The target is the methyltransferase small domain-containing protein from Nitrospinaceae.

Target sequence: MTTSIFSAPLVIKQSNDGYRHSIEPFLLAYFANLLPGYRILDIGTGCGIIPLLTSIKIKLDEIVAIEIQKPLYDLAVINMSINGILDNVNLCHADFTGPTINPKDGLFDTIISNPPYRKLNTGRMNPNQEKAIARHEISMDLNSLLDKTSSLLKHGGTFIMTYPLLRLNEVQKKLYSNKLFPSRLLYIHGSRDADARIFLIESIKNRKVKCVIEKPLFIYNESGSYSKEMEKIYASFNYFNRTHYIEEE

Starting minibinder sequence: MKSKKERIKELFKEFEELVKEVEKRGVGKEKVKKLKDIARIAKEGDYSYDEVIRVLLGIIRKLKELLR

Predicted starting complex, target first:
């Protein structure tokens, strides 16, 4: 490739985790109101899609990305490398709650997270056990996530996250108690027939504002293809020209 | 014409030779450590030949920049 990074295809290696993993990072990157020169953090970056997408969207001062799972971290390294942006991303293999990312090293303008949560379709665990484990893990992880996130944000900085809609009230209370005050809320539906199952929420550190509930997003239209809104989101990242697996013949 | 497998072999050899040259000059020690880790991940992982080639070309370019 002889083209500049702005015109080069973005190659994203797809995982077997499919739809739920690939779409949420795109929604988060699109939902974020980033400005040139921002310093941002992606918590639990997975295979590194958010750093890829934000680096093509806007010129940032620094992207820090952290992932605890070695296989996902390794995939993120490969994805940053094959897209030529590894020098632009400080990619960490570590536990976010540990000492690797520290307020002493500078604060962030925006922090983004797609925190882990249990899907109901795991199949092996009965609903009561799965619900009890998920509640315990999510509640403890969420408290640790929000406490440290708040400590790493600049005054007036933004935190953007996704979560299951069933937990919205809990999330709002925990954001508030960590001085992260909701400013935008977006409900995500699979289709117009379906109830929303997840939401995206933006919060502002130390600044209370009236929360705007945005028009809901429907991923699919009536025919099962991407909705026009979802197509615009993917097109804003040039996605349809970039998600190639290059296979050896 | 060389196969992609053979090209990868040659690129790893070039990378290793450039690492030795950069280490001899004593420049960019932390960056060299990161580039060596990337090479190891690409070598040990289960990636396509094209993916490995793109990684290797990128890290070789970074080493050459350190030698300028």
């Amino acid at each position: 490739m002889t083209t500049s990074i702005f015109s080069a295809p973005l190659v994203i290696k797809q995982s077997n985790d499919g739809y739920r993993h690939s779409i949420e990072p795109f929604l988060l990157a699109y939902f974020a109101n980033l400005l040139p020169g921002y310093r941002i953090l992606d918590i639990g970056t997975g295979c590194g899609i958010i750093p890829l997408l934000t680096s093509i969207k806007i010129k940032l001062d620094e992207i820090v990305a952290i992932e605890i799972q070695k296989p996902l971290y390794d995939l993120a390294v490969i994805n940053m490398s094959i897209n030529g942006i590894l020098d632009n991303v400080n990619l960490c293999h570590a536990d976010f709650t540990g000492p690797t990312i520290n307020p002493k090293d500078g604060l962030f303008d925006t922090i983004i997270s797609n925190p882990p949560y249990r899907k109901l379709n795991t199949g092996r665990m009965n609903p009561n056990q799965e619900k009890a484990i998920a509640r315990h893990e999510i509640s403890m992880d969420l408290n640790s996530l929000l406490d440290k996130t708040s400590s790493l944000l600049k005054h007036g900085g933004t935190f953007i996250m996704t979560y299951p809609l069933l937990r919205l009230n809990e999330v709002q209370k925990k954001l508030y108690s960590n001085k992260l005050f909701p400013s935008r809320l977006l409900y995500i539906h699979g289709s117009r027939d379906a109830d929303a199952r997840i939401f995206l929420i933006e919060s502002i550190k130390n600044r209370k504002v009236k929360c705007v509930i945005e028009k809901p997003l429907f991923i699919y239209n009536e025919s099962g293809s991407y909705s026009k809104e979802m197509e615009k989101i993917y097109a804003s990242f040039n996605y349809f020209n970039r998600t190639h697996y290059i296979e050896e013949e | 014409m060389k196969s992609k497998k053979e090209r990868i072999k040659e690129l790893f050899k070039e990378f290793e030779e450039l690492v030795k040259e950069v280490e001899k000059r004593g420049v960019g020690k932390e960056k060299v450590k990161k580039l060596k880790d990337i090479a190891r991940i690409a070598k040990e992982g289960d990636y396509s030949y094209d993916e490995v080639i793109r990684v290797l070309l990128g890290i070789i370019r970074k080493l050459k920049e350190l030698l300028r």

All structures and binding outcomes described here were computed, and none has been checked by experiment.

## Variant 1: I38M

I38M put a flexible methionine in place of Ile38, in the binder's second helix. The starting design had no reliable docked position, so its contacts were unknown. The variant ranked worse and was equally hard to place, leaving no structural explanation. The starting design remained the reference, the best so far.

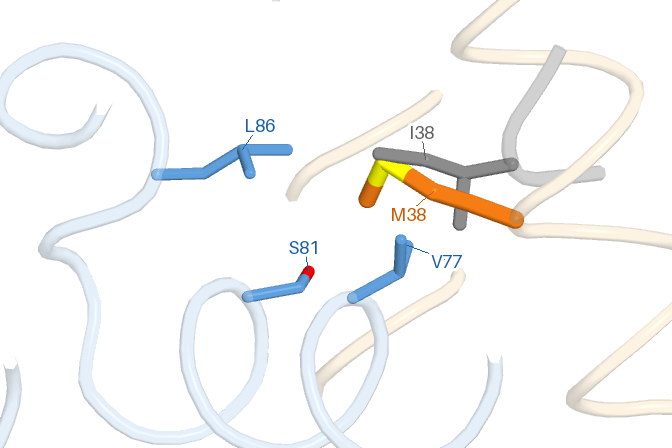
I38M near target Val77, Ser81 and Leu86, with the old side chain gray, the new one orange and target residues blue. Each close-up shows one of several predicted models, with close polar atoms joined by dashes; the description keeps to bonds found in a majority of the models.

## Variant 2: E51M

E51M replaced Glu51 in the binder's third helix, again with no contacts to go on. The variant was predicted to bind more tightly and became the reference. A defined complex emerged, with Met51 against target Lys13 and Ile82. An uncharged, greasy side chain probably suited that isoleucine better than a carboxylate did.

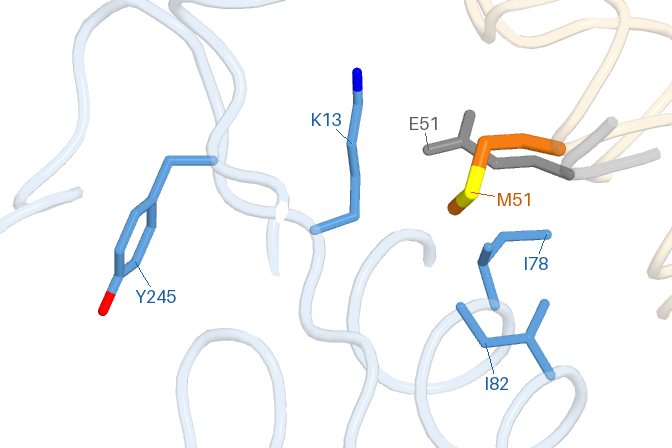
E51M with target Lys13, Ile78, Ile82 and Tyr245.

## Variant 3: D37H+I41L

Both replacements lay in the binder's second helix, where Asp37 had no consistent partner and Ile41 rested on target Asp74, Val77 and Ile78. The pair ranked worse and was dropped. The docking became uncertain, perhaps because leucine's different branching fitted the target helix poorly, though neither replacement was isolated.

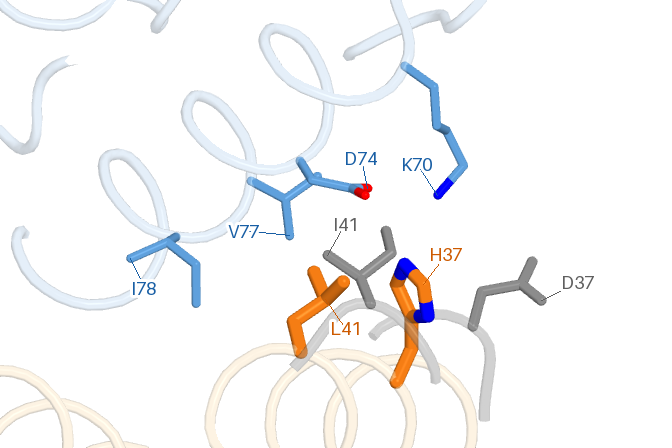
D37H+I41L with target Lys70, Asp74, Val77 and Ile78.

## Variant 4: F15A+E30R+I41L

Here I41L accompanied replacements of binder Phe15, in the first helix, and Glu30, in the second. Of the three, only Ile41 had steadily touched the target. Predicted binding was far weaker, with no dependable arrangement. Removing the phenylalanine ring may have loosened the binder's own fold, adding to any cost of leucine.

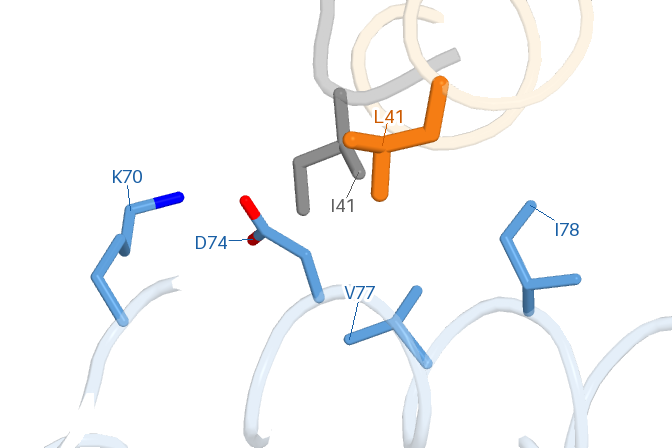
I41L beside target Asp74, Val77 and Ile78.

## Variant 5: I41V

I41V alone shortened the binder side chain lying on target Asp74, Val77 and Ile78. It ranked worse, and the binder lost its defined position. Valine keeps isoleucine's branching but has one carbon fewer, so reach probably mattered here.

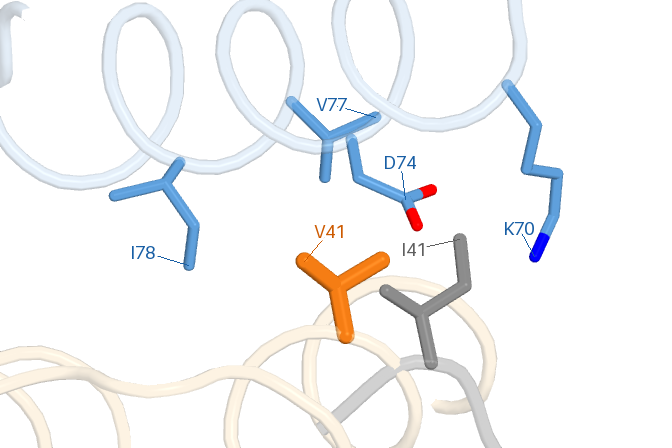
I41V beside target Asp74, Val77 and Ile78.

## Variant 6: R54N+V55A

This pair trimmed the binder's third helix, where Arg54 touched target Ile82 and Val55 touched target Ile78. The variant ranked better, and both replacements were carried forward. Asn54 and Ala55 kept those partners, and Ala55 added a backbone hydrogen bond to target Ser81. Smaller side chains may have let the helix settle closer, outweighing a new approach of like charges between binder Glu65 and target Asp87.

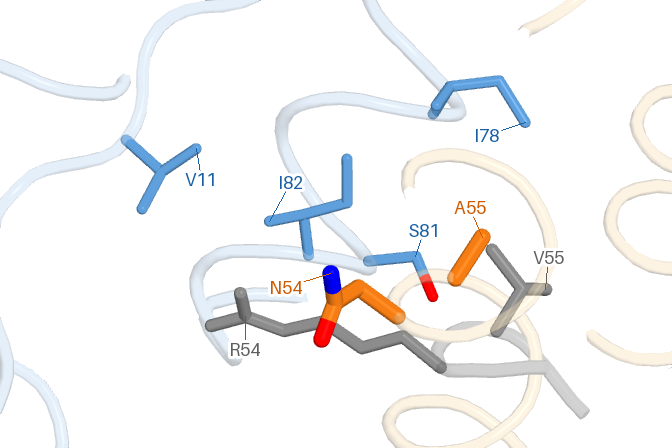
R54N+V55A with target Val11, Ile78, Ser81 and Ile82.

## Variant 7: K62S

K62S replaced a lysine in the binder's third helix that lay along target Leu86 and Asp87, forming a salt bridge with the latter. The variant was predicted to bind far more weakly and could not be placed reliably. Serine has neither lysine's charge nor its long hydrocarbon stem, and both plausibly helped hold this target loop.

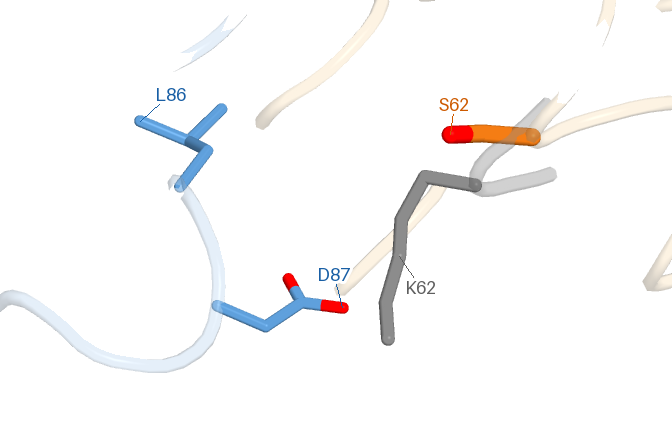
K62S with target Leu86 and Asp87.

## Variant 8: D50K+A55Y

In the binder's third helix, D50K reversed a charge with no regular target partner, while A55Y enlarged the alanine beside target Ile78 and Ser81. This ranked far worse. No clear complex formed in the model; I suspect the ring crowded the interface, although the charge reversal could have contributed.

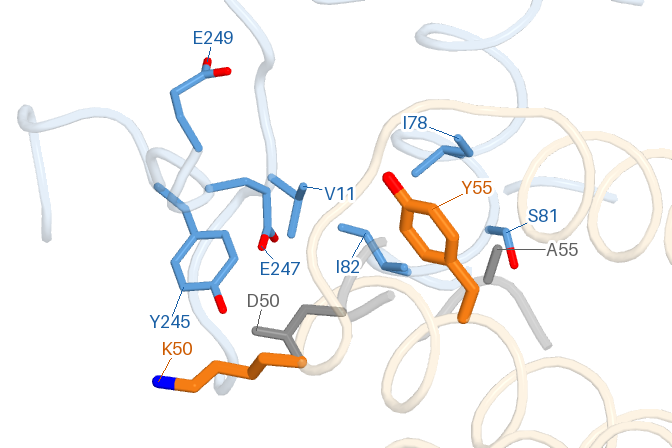
D50K+A55Y with target Ile78, Ser81, Ile82, Glu247 and Glu249.

## Variant 9: A55Q

A55Q changed only binder Ala55, the neighbor of target Ile78 and Ser81. The model predicted far weaker binding and gave no trustworthy docking. Glutamine is comfortable in helices, so the likelier problem was fitting a longer, polar side chain into a tight space.

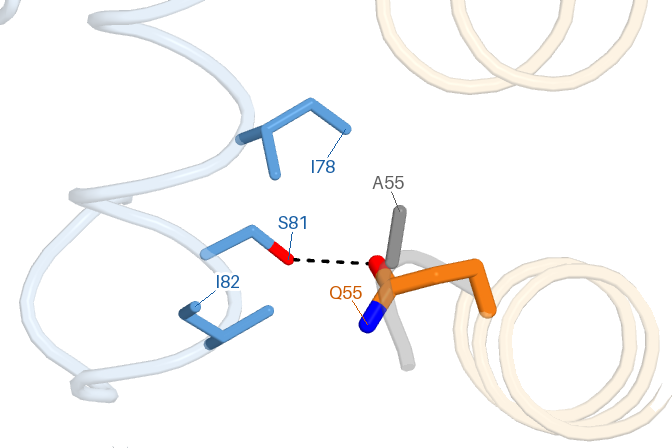
A55Q with target Ile78, Ser81 and Ile82.

## Variant 10: M51T

M51T replaced binder Met51, which in this reference leaned on target Lys13. The variant ranked far worse, and its position was unresolved. Short, polar and branched near the backbone, threonine probably lacked methionine's reach and suited the helix less well.

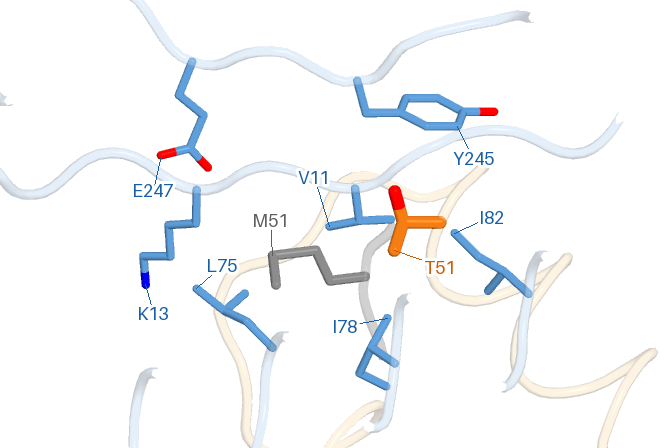
M51T with target Val11, Lys13, Ile82 and Tyr245.

## Variant 11: S48K+N54I+I59Y

Binder Ser48, in a loop, had no lasting contact; in the third helix, Asn54 met target Ile82 and Ile59 grazed target Ser81 and Leu86. With all three replaced, the binder was predicted to bind far more weakly. Added bulk facing the target helix was a possible cause, but without a credible complex no replacement could be singled out.

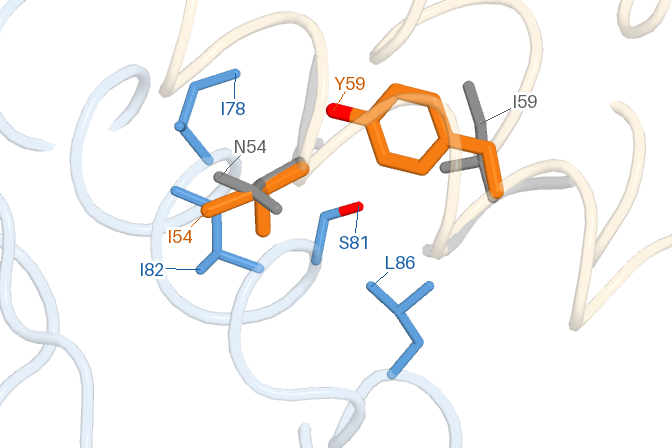
N54I+I59Y, overlaid on the reference's pose, with target Ile78, Ser81, Ile82 and Leu86.

## Variant 12: Y47F+R61A+K62L

These replacements affected binder Tyr47, a loop residue against target Leu75 and Ile78; binder Arg61, which brushed target Gly84; and binder Lys62, the partner of target Leu86 and Asp87. The variant ranked far worse, with uncertain docking. Losing the salt bridge would fit the K62S result, though the other replacements may have shared the blame.

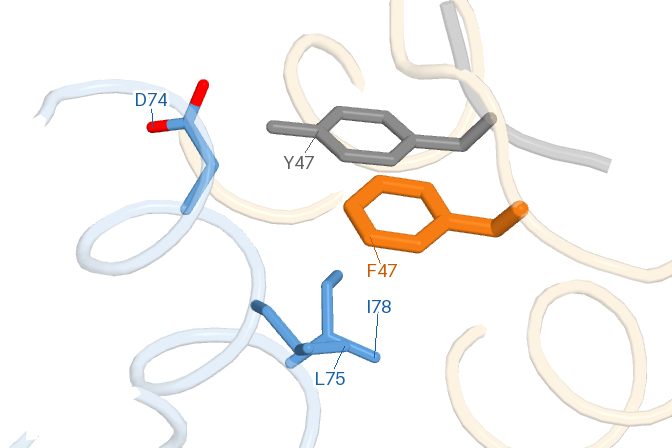
Y47F with target Asp74, Leu75 and Ile78.

## Variant 13: E30R+D37H+I38W

All three replacements fell in the binder's second helix. Glu30 and Asp37 had no persistent partners, while Ile38 sat against target Val77 and Leu86. Binding was predicted to be tighter, and this became the reference.

Trp38 spread across target Val77, Met80, Leu86 and Leu91, and His37 hydrogen-bonded to target Tyr73; Arg30 found no regular partner. Nearby, binder Lys31 gained a salt bridge to target Asp87, and binder Lys34 hydrogen-bonded to the backbone of target Leu86 and Val89. Binder Arg40 no longer sat near the like-charged target Lys70, while binder Ile41 and Ala55 left target Ile78. The broad indole plausibly covered the hydrophobic patch better, but the gain belongs to the combination.

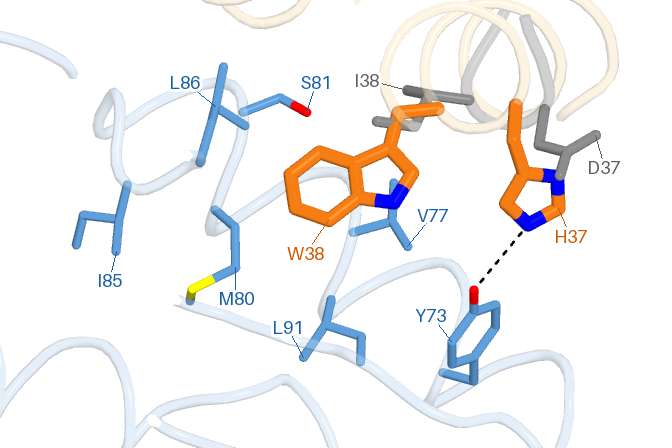
D37H+I38W with target Tyr73, Val77, Met80, Leu86 and Leu91.

## Variant 14: K34I+W38N+I41Y

This variant replaced binder Lys34, which held the target's backbone, Trp38, which covered the hydrophobic patch, and Ile41, which touched target Asp74 and Val77. It ranked far worse and had no settled placement. Isoleucine's side chain cannot donate hydrogen bonds, asparagine offers little nonpolar surface, and tyrosine needs more room; any of these could have hurt.

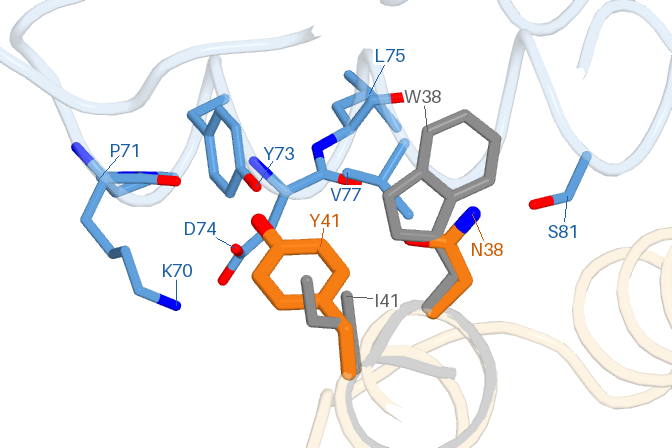
W38N+I41Y, overlaid on the reference's pose, with target Tyr73, Asp74, Val77 and Ser81.

## Variant 15: Y47V

Y47V replaced the binder's loop tyrosine, which by now rested only on target Ile78. The variant ranked better and took over as the reference. Val47 kept that contact, and binder Ile41 gained one with target Tyr73. A compact hydrophobic group apparently sufficed, and removing the ring may have let the neighboring helix adjust.

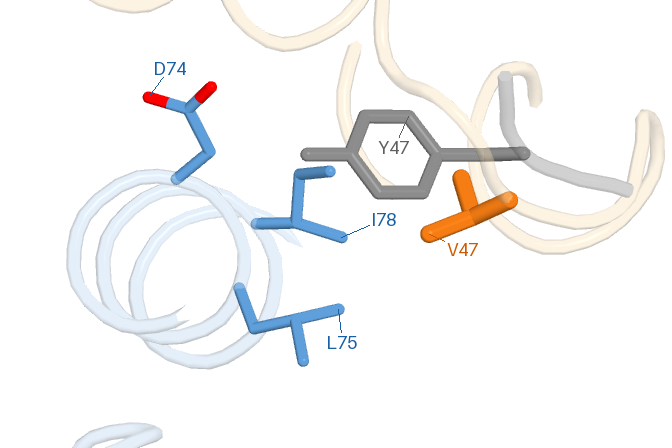
Y47V with target Asp74, Leu75 and Ile78.

## Variant 16: I59G

I59G removed the side chain of binder Ile59, which lay against target Ser81. The variant was expected to bind far more weakly, and its docking was ambiguous. Besides giving up that contact, glycine probably destabilized the third helix or its packing within the binder.

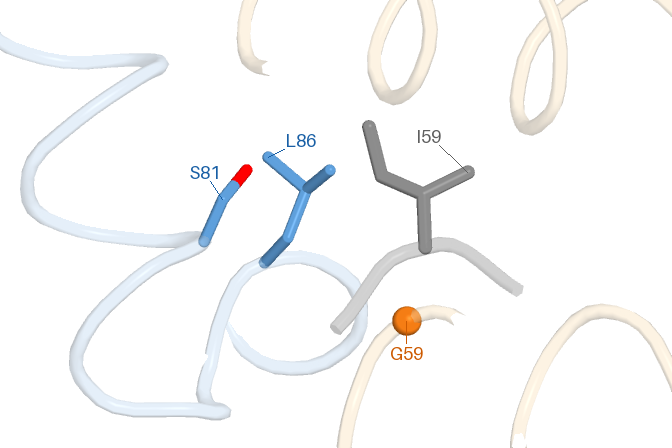
I59G with target Ser81 and Leu86.

## Variant 17: W38M+G45Y+M51Y

Before these replacements, binder Trp38 covered the patch around target Met80, Gly45 in the binder's loop skimmed target Ile78, and binder Met51 nestled against target Val11, Ile82 and Tyr245. The combination ranked far worse and gave no convincing complex. Lost indole surface, reduced loop flexibility and crowding at position 51 were all plausible causes.

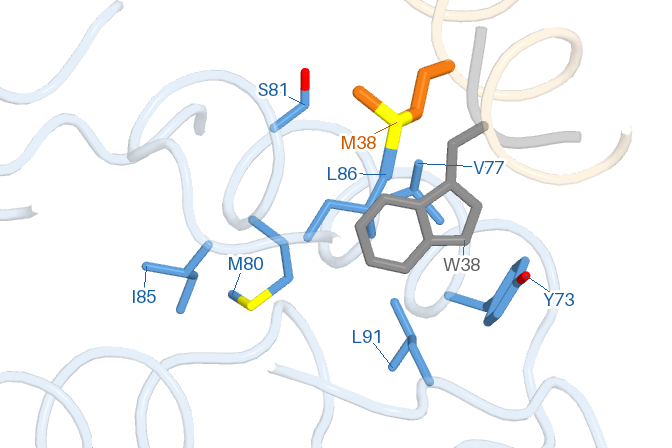
W38M with target Val77, Met80, Leu86 and Leu91.

## What the predictions favor

Variant 15 was the best overall. It carried E30R+D37H+I38W+Y47V+E51M+R54N+V55A, ranked far better than the start, and had a confidently predicted interface.

Final sequence: MKSKKERIKELFKEFEELVKEVEKRGVGKRKVKKLKHWARIAKEGDVSYDMVINALLGIIRKLKELLR

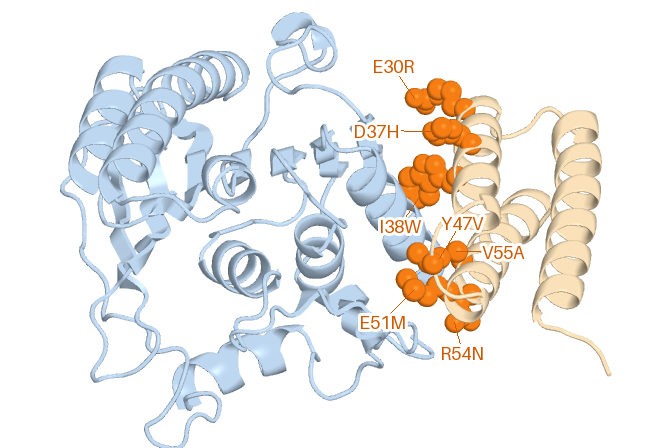
The whole final complex, with the target pale blue, the binder pale orange and side chains that differ from the start as orange spheres.

The predictions favor hydrophobic coverage of the target helix from Tyr73 to Ile82 and its surroundings. On the binder, that means a broad aromatic at 38, isoleucine at 41 and 59, a compact valine at 47, and a flexible methionine at 51, with Leu35 against target Leu86. Position 55 seems best kept small.

Polar contacts complete the modeled interface. Binder Lys31 and Lys62 pair with target Asp87, binder Lys34 donates hydrogen bonds to the target's backbone, and binder His37 and Asn54 hydrogen-bond to target Tyr73 and Tyr245, respectively.

The clearest warnings come from single replacements in the binder: avoid shortening Ile41 or Met51, stripping Ile59 to glycine, putting a long polar side chain at 55, or giving up the lysine at 62. The preferences for His37, Trp38 and Asn54 rest on combined replacements and are less certain.